The target is an HTH hxlR-type domain-containing protein, with this sequence: MENPESPAKAPAASIPDVFDPTCSSRHALELIAGKWPMLIISALEGGPMRNAALMRRLGDISQKMLTQTLKELERNGLVIREDKKTVPPHVEYSLSPIGRSLSETLLVLDRWAETHFGALDVARERYDAERDK

The starting design was an 82-residue minibinder: SEREIEVARKFRELMRELSNKYKDPFSYRLAIRMEVAAEQGELTNAIIDSALRRLRYFYPRAKGEEAKKIRAMYREVLALKQ

Co-folded model of the target and the binder:
Amino acid sequence: MENPESPAKAPAASIPDVFDPTCSSRHALELIAGKWPMLIISALEGGPMRNAALMRRLGDISQKMLTQTLKELERNGLVIREDKKTVPPHVEYSLSPIGRSLSETLLVLDRWAETHFGALDVARERYDAERDK
Amino acid sequence: SEREIEVARKFRELMRELSNKYKDPFSYRLAIRMEVAAEQGELTNAIIDSALRRLRYFYPRAKGEEAKKIRAMYREVLALKQ
Repeated sequence: MENPESPAKAPAASIPDVFDPTCSSRHALELIAGKWPMLIISALEGGPMRNAALMRRLGDISQKMLTQTLKELERNGLVIREDKKTVPPHVEYSLSPIGRSLSETLLVLDRWAETHFGALDVARERYDAERDK
Repeated sequence: SEREIEVARKFRELMRELSNKYKDPFSYRLAIRMEVAAEQGELTNAIIDSALRRLRYFYPRAKGEEAKKIRAMYREVLALKQ
């Protein structure tokens, strides 16, 4: 029996809790904490790439690690895999709209780091010099 | 330009090595961004200066062949400034 004075429809308790290990927003943050996911996101900023091109840009990533990471990024909606359905086979990977939004957030973080490299370097140098005395 | 792309690729390889050794993820990501920018014809002095700053950070921490690689890379990156 529905109370007509209640809010017509309240969303489920949907506020993400990144400290809850079962929360899906927690899983997304855990994904981006890894070395390879964010490097792949950065590598794709310039447009679609084939697997071999990603291997070359990333350097020391194994084929297995690249494939696994791309599957996870696709599973989380950050990367789009497009099979061009040609002979020979041609598959490309690109950023989804959500993946591009994440790439833009990483650029803000990178800009912060680049803006403060001087101060960060001075702090590290001062710390290291004091320990050498 | 083709020269910018060539230098950016060399820089990325060096930053991959140094980032692994010194646990510095920003330098490797900076290098990937520099390569992408070079390929797109959008390499700016701001990106180049960031790359030079990272090389200046690593240089006093390196010895032998590593220091020689860093010094050589610094000269190549510096030559890209406009």

The site was mostly helical. On one side, the target offered hydrophobic L39 and small S42 and A43, along with charged K35, R57 and D60. On the other lay its acidic D110, E114 and D121 and the ring of F117. The binder's second helix spanned the two, while its first helix met the target from R56 to D60 and its third reached the region around target F117.

All structures and binding effects described here were computed, not measured. Each variant was made from, and compared with, the best design up to that point, called the parent sequence.

## Variant 1: R61K

R61K, in the binder's third helix, left predicted binding about the same and was not kept. Arginine only grazed target E125, and so did lysine. Elsewhere, binder R16 lost its salt bridge to target D60 and binder Y28 its contact with target K35, at no evident cost.

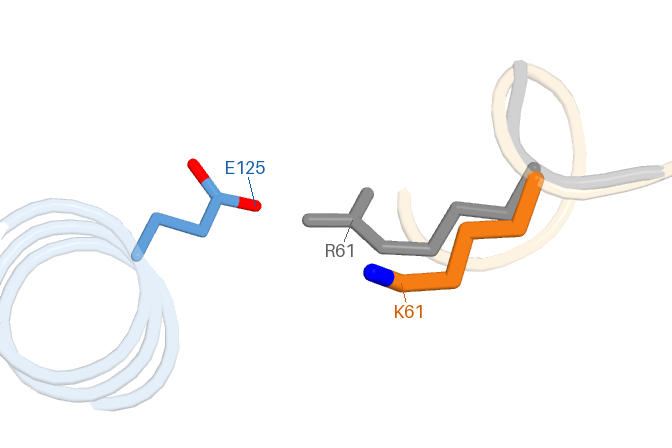
R61K beside target E125, with the old binder laid onto the new pose, the old side chain in gray, the new one in orange and the target in blue. Throughout, dashed lines are the polar contacts of just the one model drawn; only those that persist from model to model count as bonds in the text.

## Variant 2: R29K/E39Q

R29K/E39Q, both in the second helix, produced a large predicted loss and was dropped. In the parent sequence, R29 lay against target L39 and S42 and formed a salt bridge with D110, while binder E39 paired with target R57. The variant could not be placed reliably on the target. Shortening one charged side chain and neutralizing the other may have undermined both pairings, but their effects cannot be separated here.

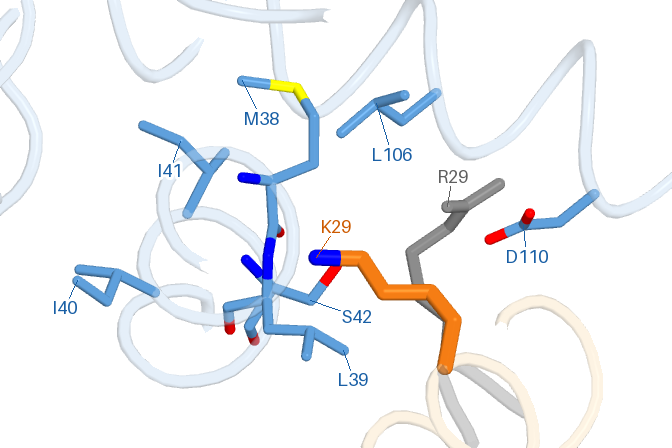
R29K near target L39, S42 and D110, with the variant laid onto the earlier design's pose.

## Variant 3: V36I/R54Y

V36I/R54Y strengthened the modelled interaction and became the parent sequence. In the second helix, isoleucine kept valine's contact with target R57 and, with its extra carbon, also reached A43. In the third, tyrosine gave up arginine's salt bridge to target D121 but rested against E114 as well as F117, while binder R61 took over the pairing with D121. Better packing at either position could explain the gain.

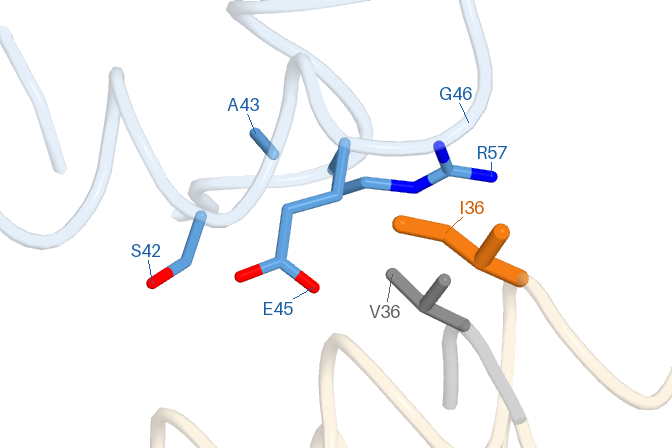
V36I among target S42, A43, G46 and R57.

## Variant 4: R61K

On the new parent sequence, R61K made no appreciable difference in silico and was set aside. Binder R61 now had a salt bridge to target D121, and lysine, also long and positively charged, formed the same link.

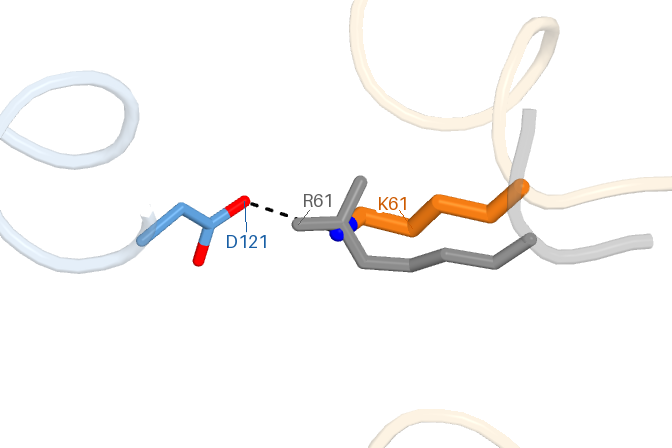
R61K beside target D121.

## Variant 5: R29Y

R29Y was predicted to destabilize the complex severely, so arginine stayed. It had contacted target S42 and paired with D110, whereas the tyrosine variant had no dependable binding arrangement. A rigid, neutral ring is probably a poor substitute for a flexible positive side chain facing an aspartate.

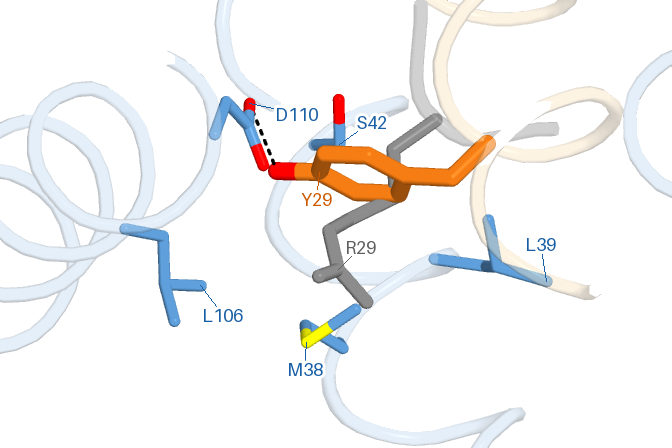
R29Y with target M38, L39, S42, L106 and D110.

## Variant 6: D24N

D24N outperformed the parent sequence in silico and was carried forward. The position lies in the loop before the binder's second helix, and neither aspartate nor asparagine touched the target consistently. The only new feature, binder R12 approaching the like-charged target R57, offers no explanation. Removing a negative charge may have helped indirectly.

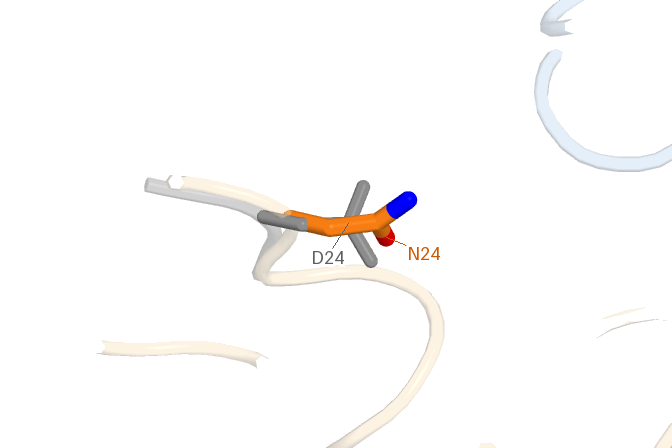
D24N, with no target residue close enough to be drawn.

## Variant 7: E39G/R53H

E39G/R53H gave a far poorer predicted binder and was discarded. Glycine erased the salt bridge from binder E39 to target R57. In the third helix, histidine kept arginine's contact with target F117 but lost both the packing and the salt bridge with E114. Either missing charge pair could matter, as could glycine's tendency to loosen a helix.

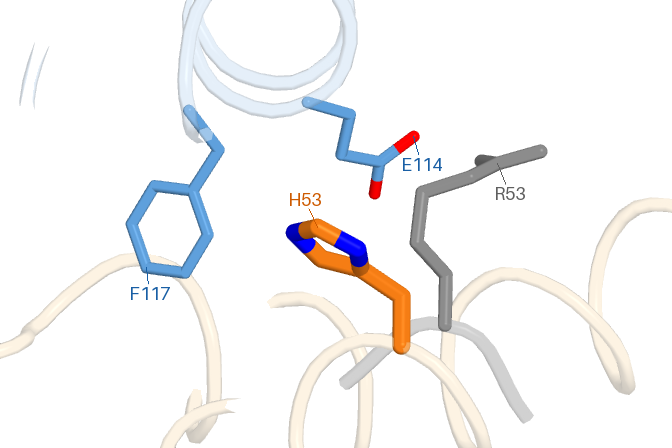
R53H beside target E114 and F117.

## Variant 8: R61K

With N24 now in the binder, R61K was predicted to be neutral, and the parent sequence stood. Both side chains paired with target D121, which appeared indifferent to the form the positive charge took.

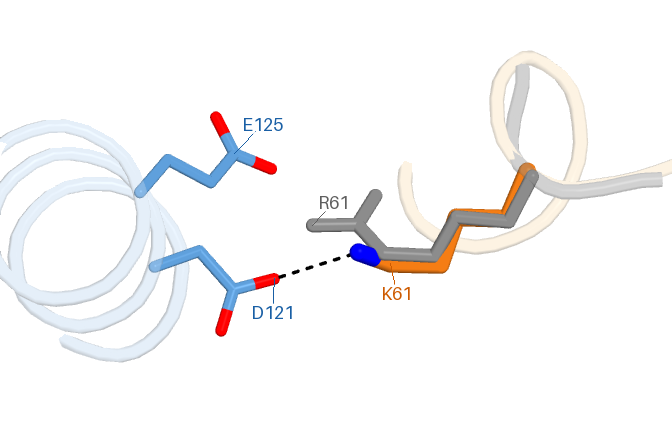
R61K near target D121 and E125.

## Variant 9: R29L/Q40Y

With R29L/Q40Y, the modelled interaction became much weaker, and neither change was kept. Binder R29 had lain against target M38 and S42 while pairing with D110, and binder Q40 had hydrogen-bonded to the backbone of target G46. No trustworthy placement emerged for the variant. Leucine cannot form a salt bridge, which is a plausible cause, though a bulky tyrosine near the target's loop may have contributed.

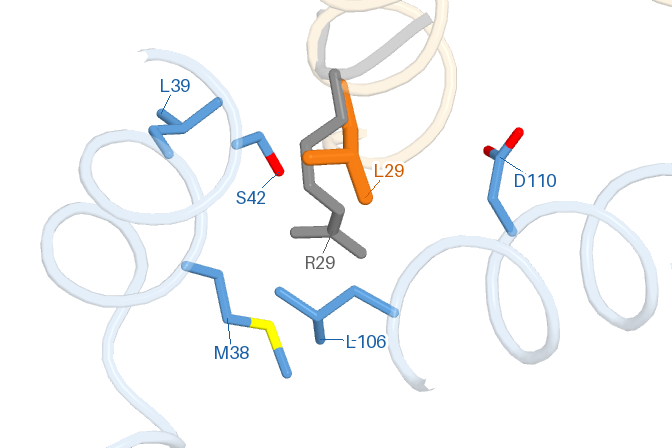
R29L with target M38, L39, S42, L106 and D110.

## Variant 10: R12W/Y54K

R12W/Y54K underperformed in silico and was dropped. In the first helix, tryptophan preserved arginine's packing and backbone hydrogen bond with target R57 and also reached G59. Lysine at binder position 54, however, held no lasting contact where tyrosine had met target E114 and F117. That makes Y54K the likelier cause, although the pair does not isolate it.

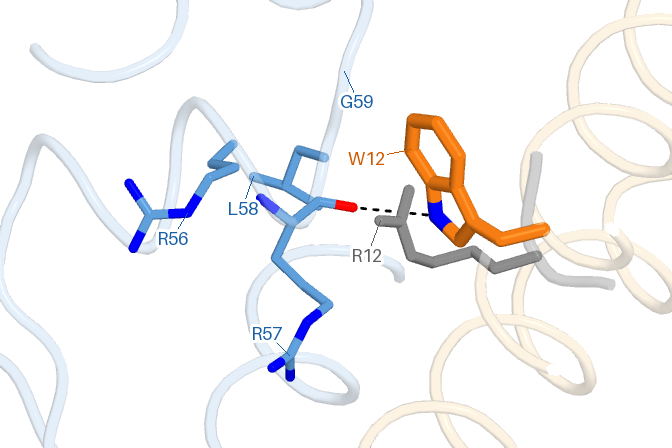
R12W alongside target R56, R57, L58 and G59.

## Variant 11: F26W

F26W brought a large predicted loss, and phenylalanine was retained. Near the start of the second helix, F26 had fitted against target D110 and A113, while tryptophan kept only A113. Since both residues are aromatic, the result suggests a spot that is sensitive to shape, where the larger double ring could not settle.

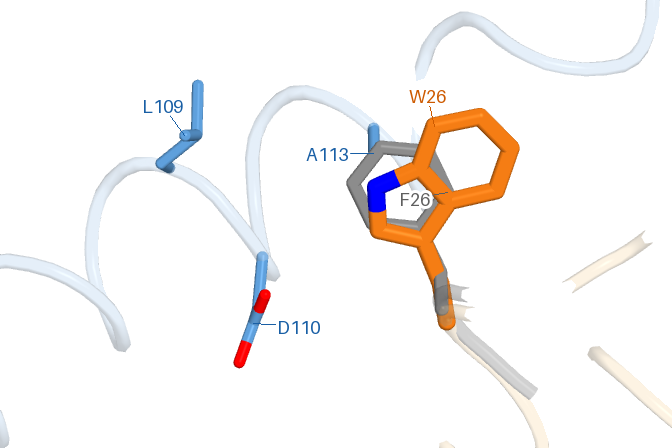
F26W near target L109, D110 and A113.

## Variant 12: R61M

R61M left the modelled interaction essentially unchanged and was not adopted. Uncharged methionine gave up the salt bridge to target D121 and merely brushed that residue. This bridge apparently contributed little, as is common for charge pairs exposed to water.

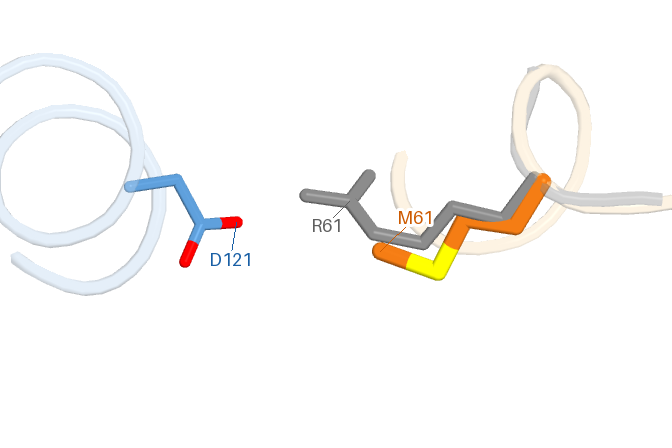
R61M beside target D121.

## Variant 13: Y54D

Y54D was predicted to destabilize the complex and was not kept. Aspartate lost tyrosine's contacts with target E114 and F117, and the hydrogen bond from binder S50 to target E114 also disappeared. A short acid probably suits this spot poorly, offering little surface for packing and placing negative charge near a glutamate.

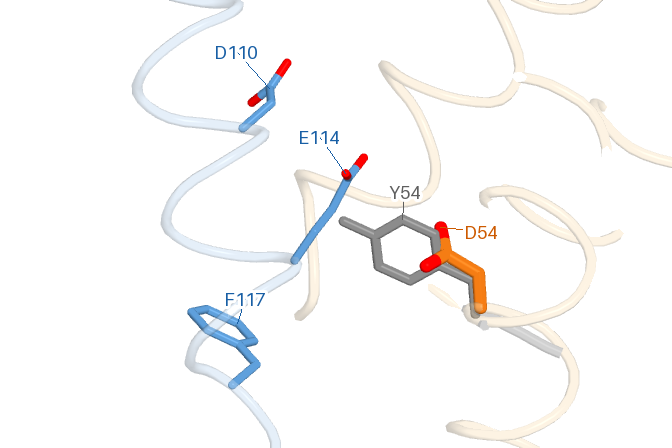
Y54D near target D110, E114 and F117.

## Variant 14: Y54L

Y54L made a poorer predicted binder, so tyrosine stayed. Leucine still touched target F117 but no longer met E114. Hydrophobicity alone therefore seemed insufficient, and together with the lysine and aspartate variants, this points to a preference for tyrosine's reach and broad ring.

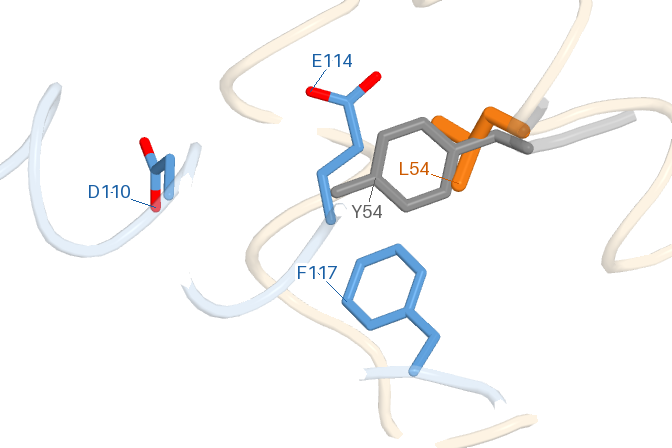
Y54L near target D110, E114 and F117.

## Variant 15: R29K

R29K on its own weakened the modelled interaction and was set aside. Lysine kept the salt bridge to target D110 and the contacts with M38 and S42, even adding a contact with L39 and a hydrogen bond to S42. The contacts thus do not explain the loss. Arginine's flat, branched tip may engage this site in a way that lysine's single amine cannot.

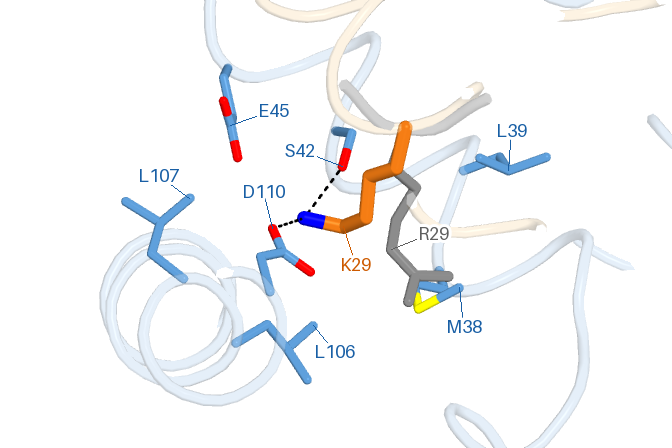
R29K among target M38, L39, S42 and D110.

## Variant 16: P25V

P25V yielded a predicted gain and entered the parent sequence. Proline, at the start of the second helix, had made no consistent target contact, whereas valine nestled against target M38 and L39. Binder F26 also reached target M38, and binder R29 gained hydrogen bonds to target S42 and the M38 backbone. Better coverage of this hydrophobic patch probably outweighed the contacts lost, including that of binder Y54 with target F117.

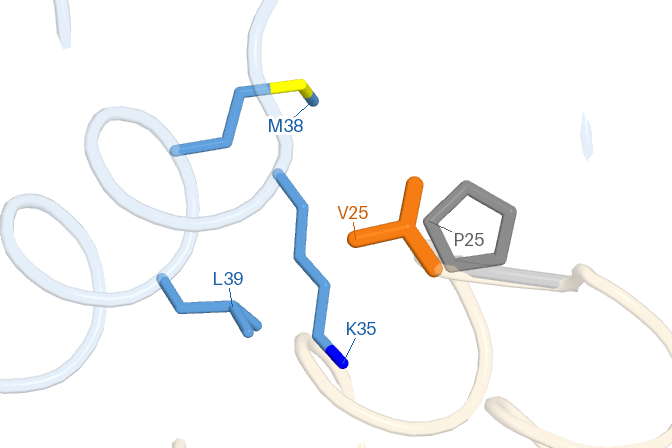
P25V beside target K35, M38 and L39.

## Variant 17: R61K

In the binder carrying V25, R61K produced neither a predicted gain nor a loss, and arginine remained. Lysine again preserved the salt bridge to target D121, in keeping with the tolerance this position had shown.

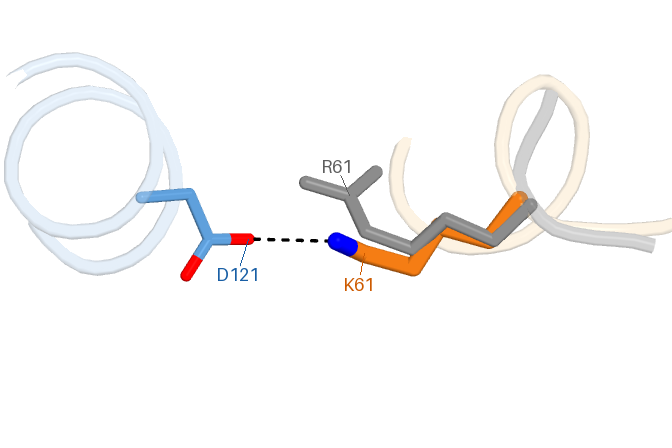
R61K next to target D121.

## Variant 18: Y28M

Y28M was predicted to stabilize the complex and was carried forward. In the second helix, tyrosine had touched target L39 and L58 and hydrogen-bonded to the backbone of R57 and L58. Methionine kept only the contact with L39, so the contacts alone do not account for the gain. A flexible, nonpolar side chain may fit there with less strain.

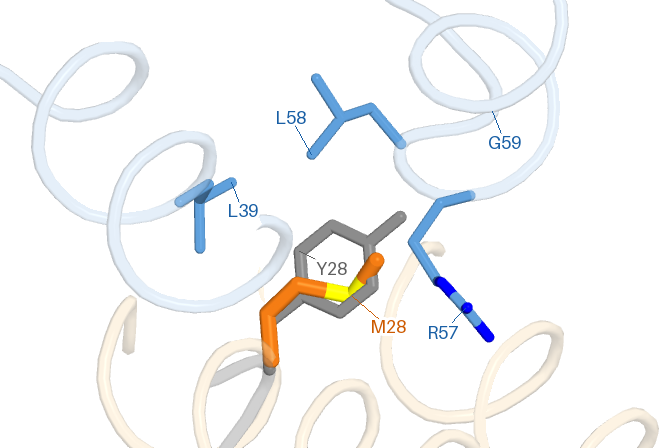
Y28M with target L39, R57, L58 and G59.

## Variant 19: K23N

K23N performed on a par with the parent sequence in silico and was not kept. Neither lysine nor asparagine at this binder loop position engaged the target in a lasting way, so there was probably little to gain or lose.

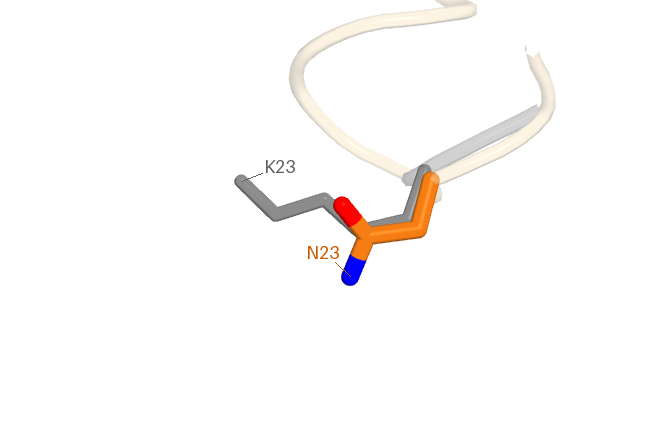
K23N, with no target residue near enough to be drawn.

## What this target wants from a binder

The best design overall was variant 18, a far better predicted binder than the start, with a confidently modelled interface. It carried D24N/P25V/Y28M/V36I/R54Y: SEREIEVARKFRELMRELSNKYKNVFSMRLAIRMEIAAEQGELTNAIIDSALRYLRYFYPRAKGEEAKKIRAMYREVLALKQ

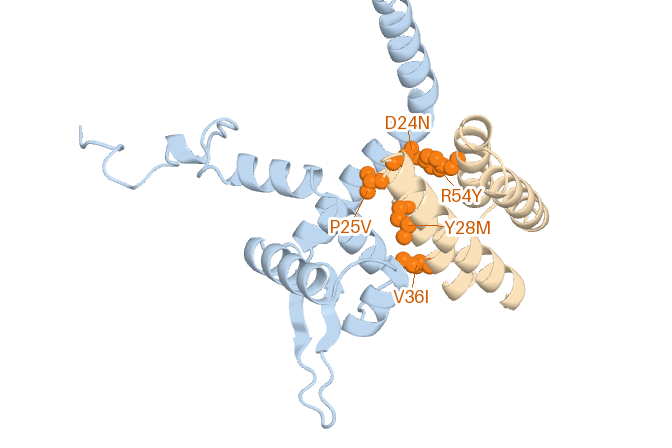
The whole final complex, with the target in pale blue, the binder in pale orange and the side chains that differ from the start as orange spheres.

The predictions favor a second helix that covers target M38, L39 and A43 with nonpolar side chains of moderate size. Binder V25 and M28 each helped as single changes, I32 sat on the same surface, and I36 arrived as half of a favorable pair. Beside them, the predictions favor phenylalanine at binder position 26, against target D110 and A113, and arginine at 29, paired with target D110. Every variant that replaced this arginine underperformed in silico, even with lysine.

Around that core, they favor tyrosine at binder position 54, against target E114, and asparagine over aspartate at 24, which touched target F117 in the final model. They also support keeping the salt bridges from binder E39 to target R57 and from binder R53 to target E114, although neither was tested alone. Binder R12, R16 and N20 supplied polar contacts around target R57 and D60, but their individual worth remains unknown. Binder positions 23 and 61 tolerated the changes tried.

The predictions argue against replacing binder R29, enlarging F26 to tryptophan, or trading the ring of Y54 for a shorter acidic or aliphatic side chain.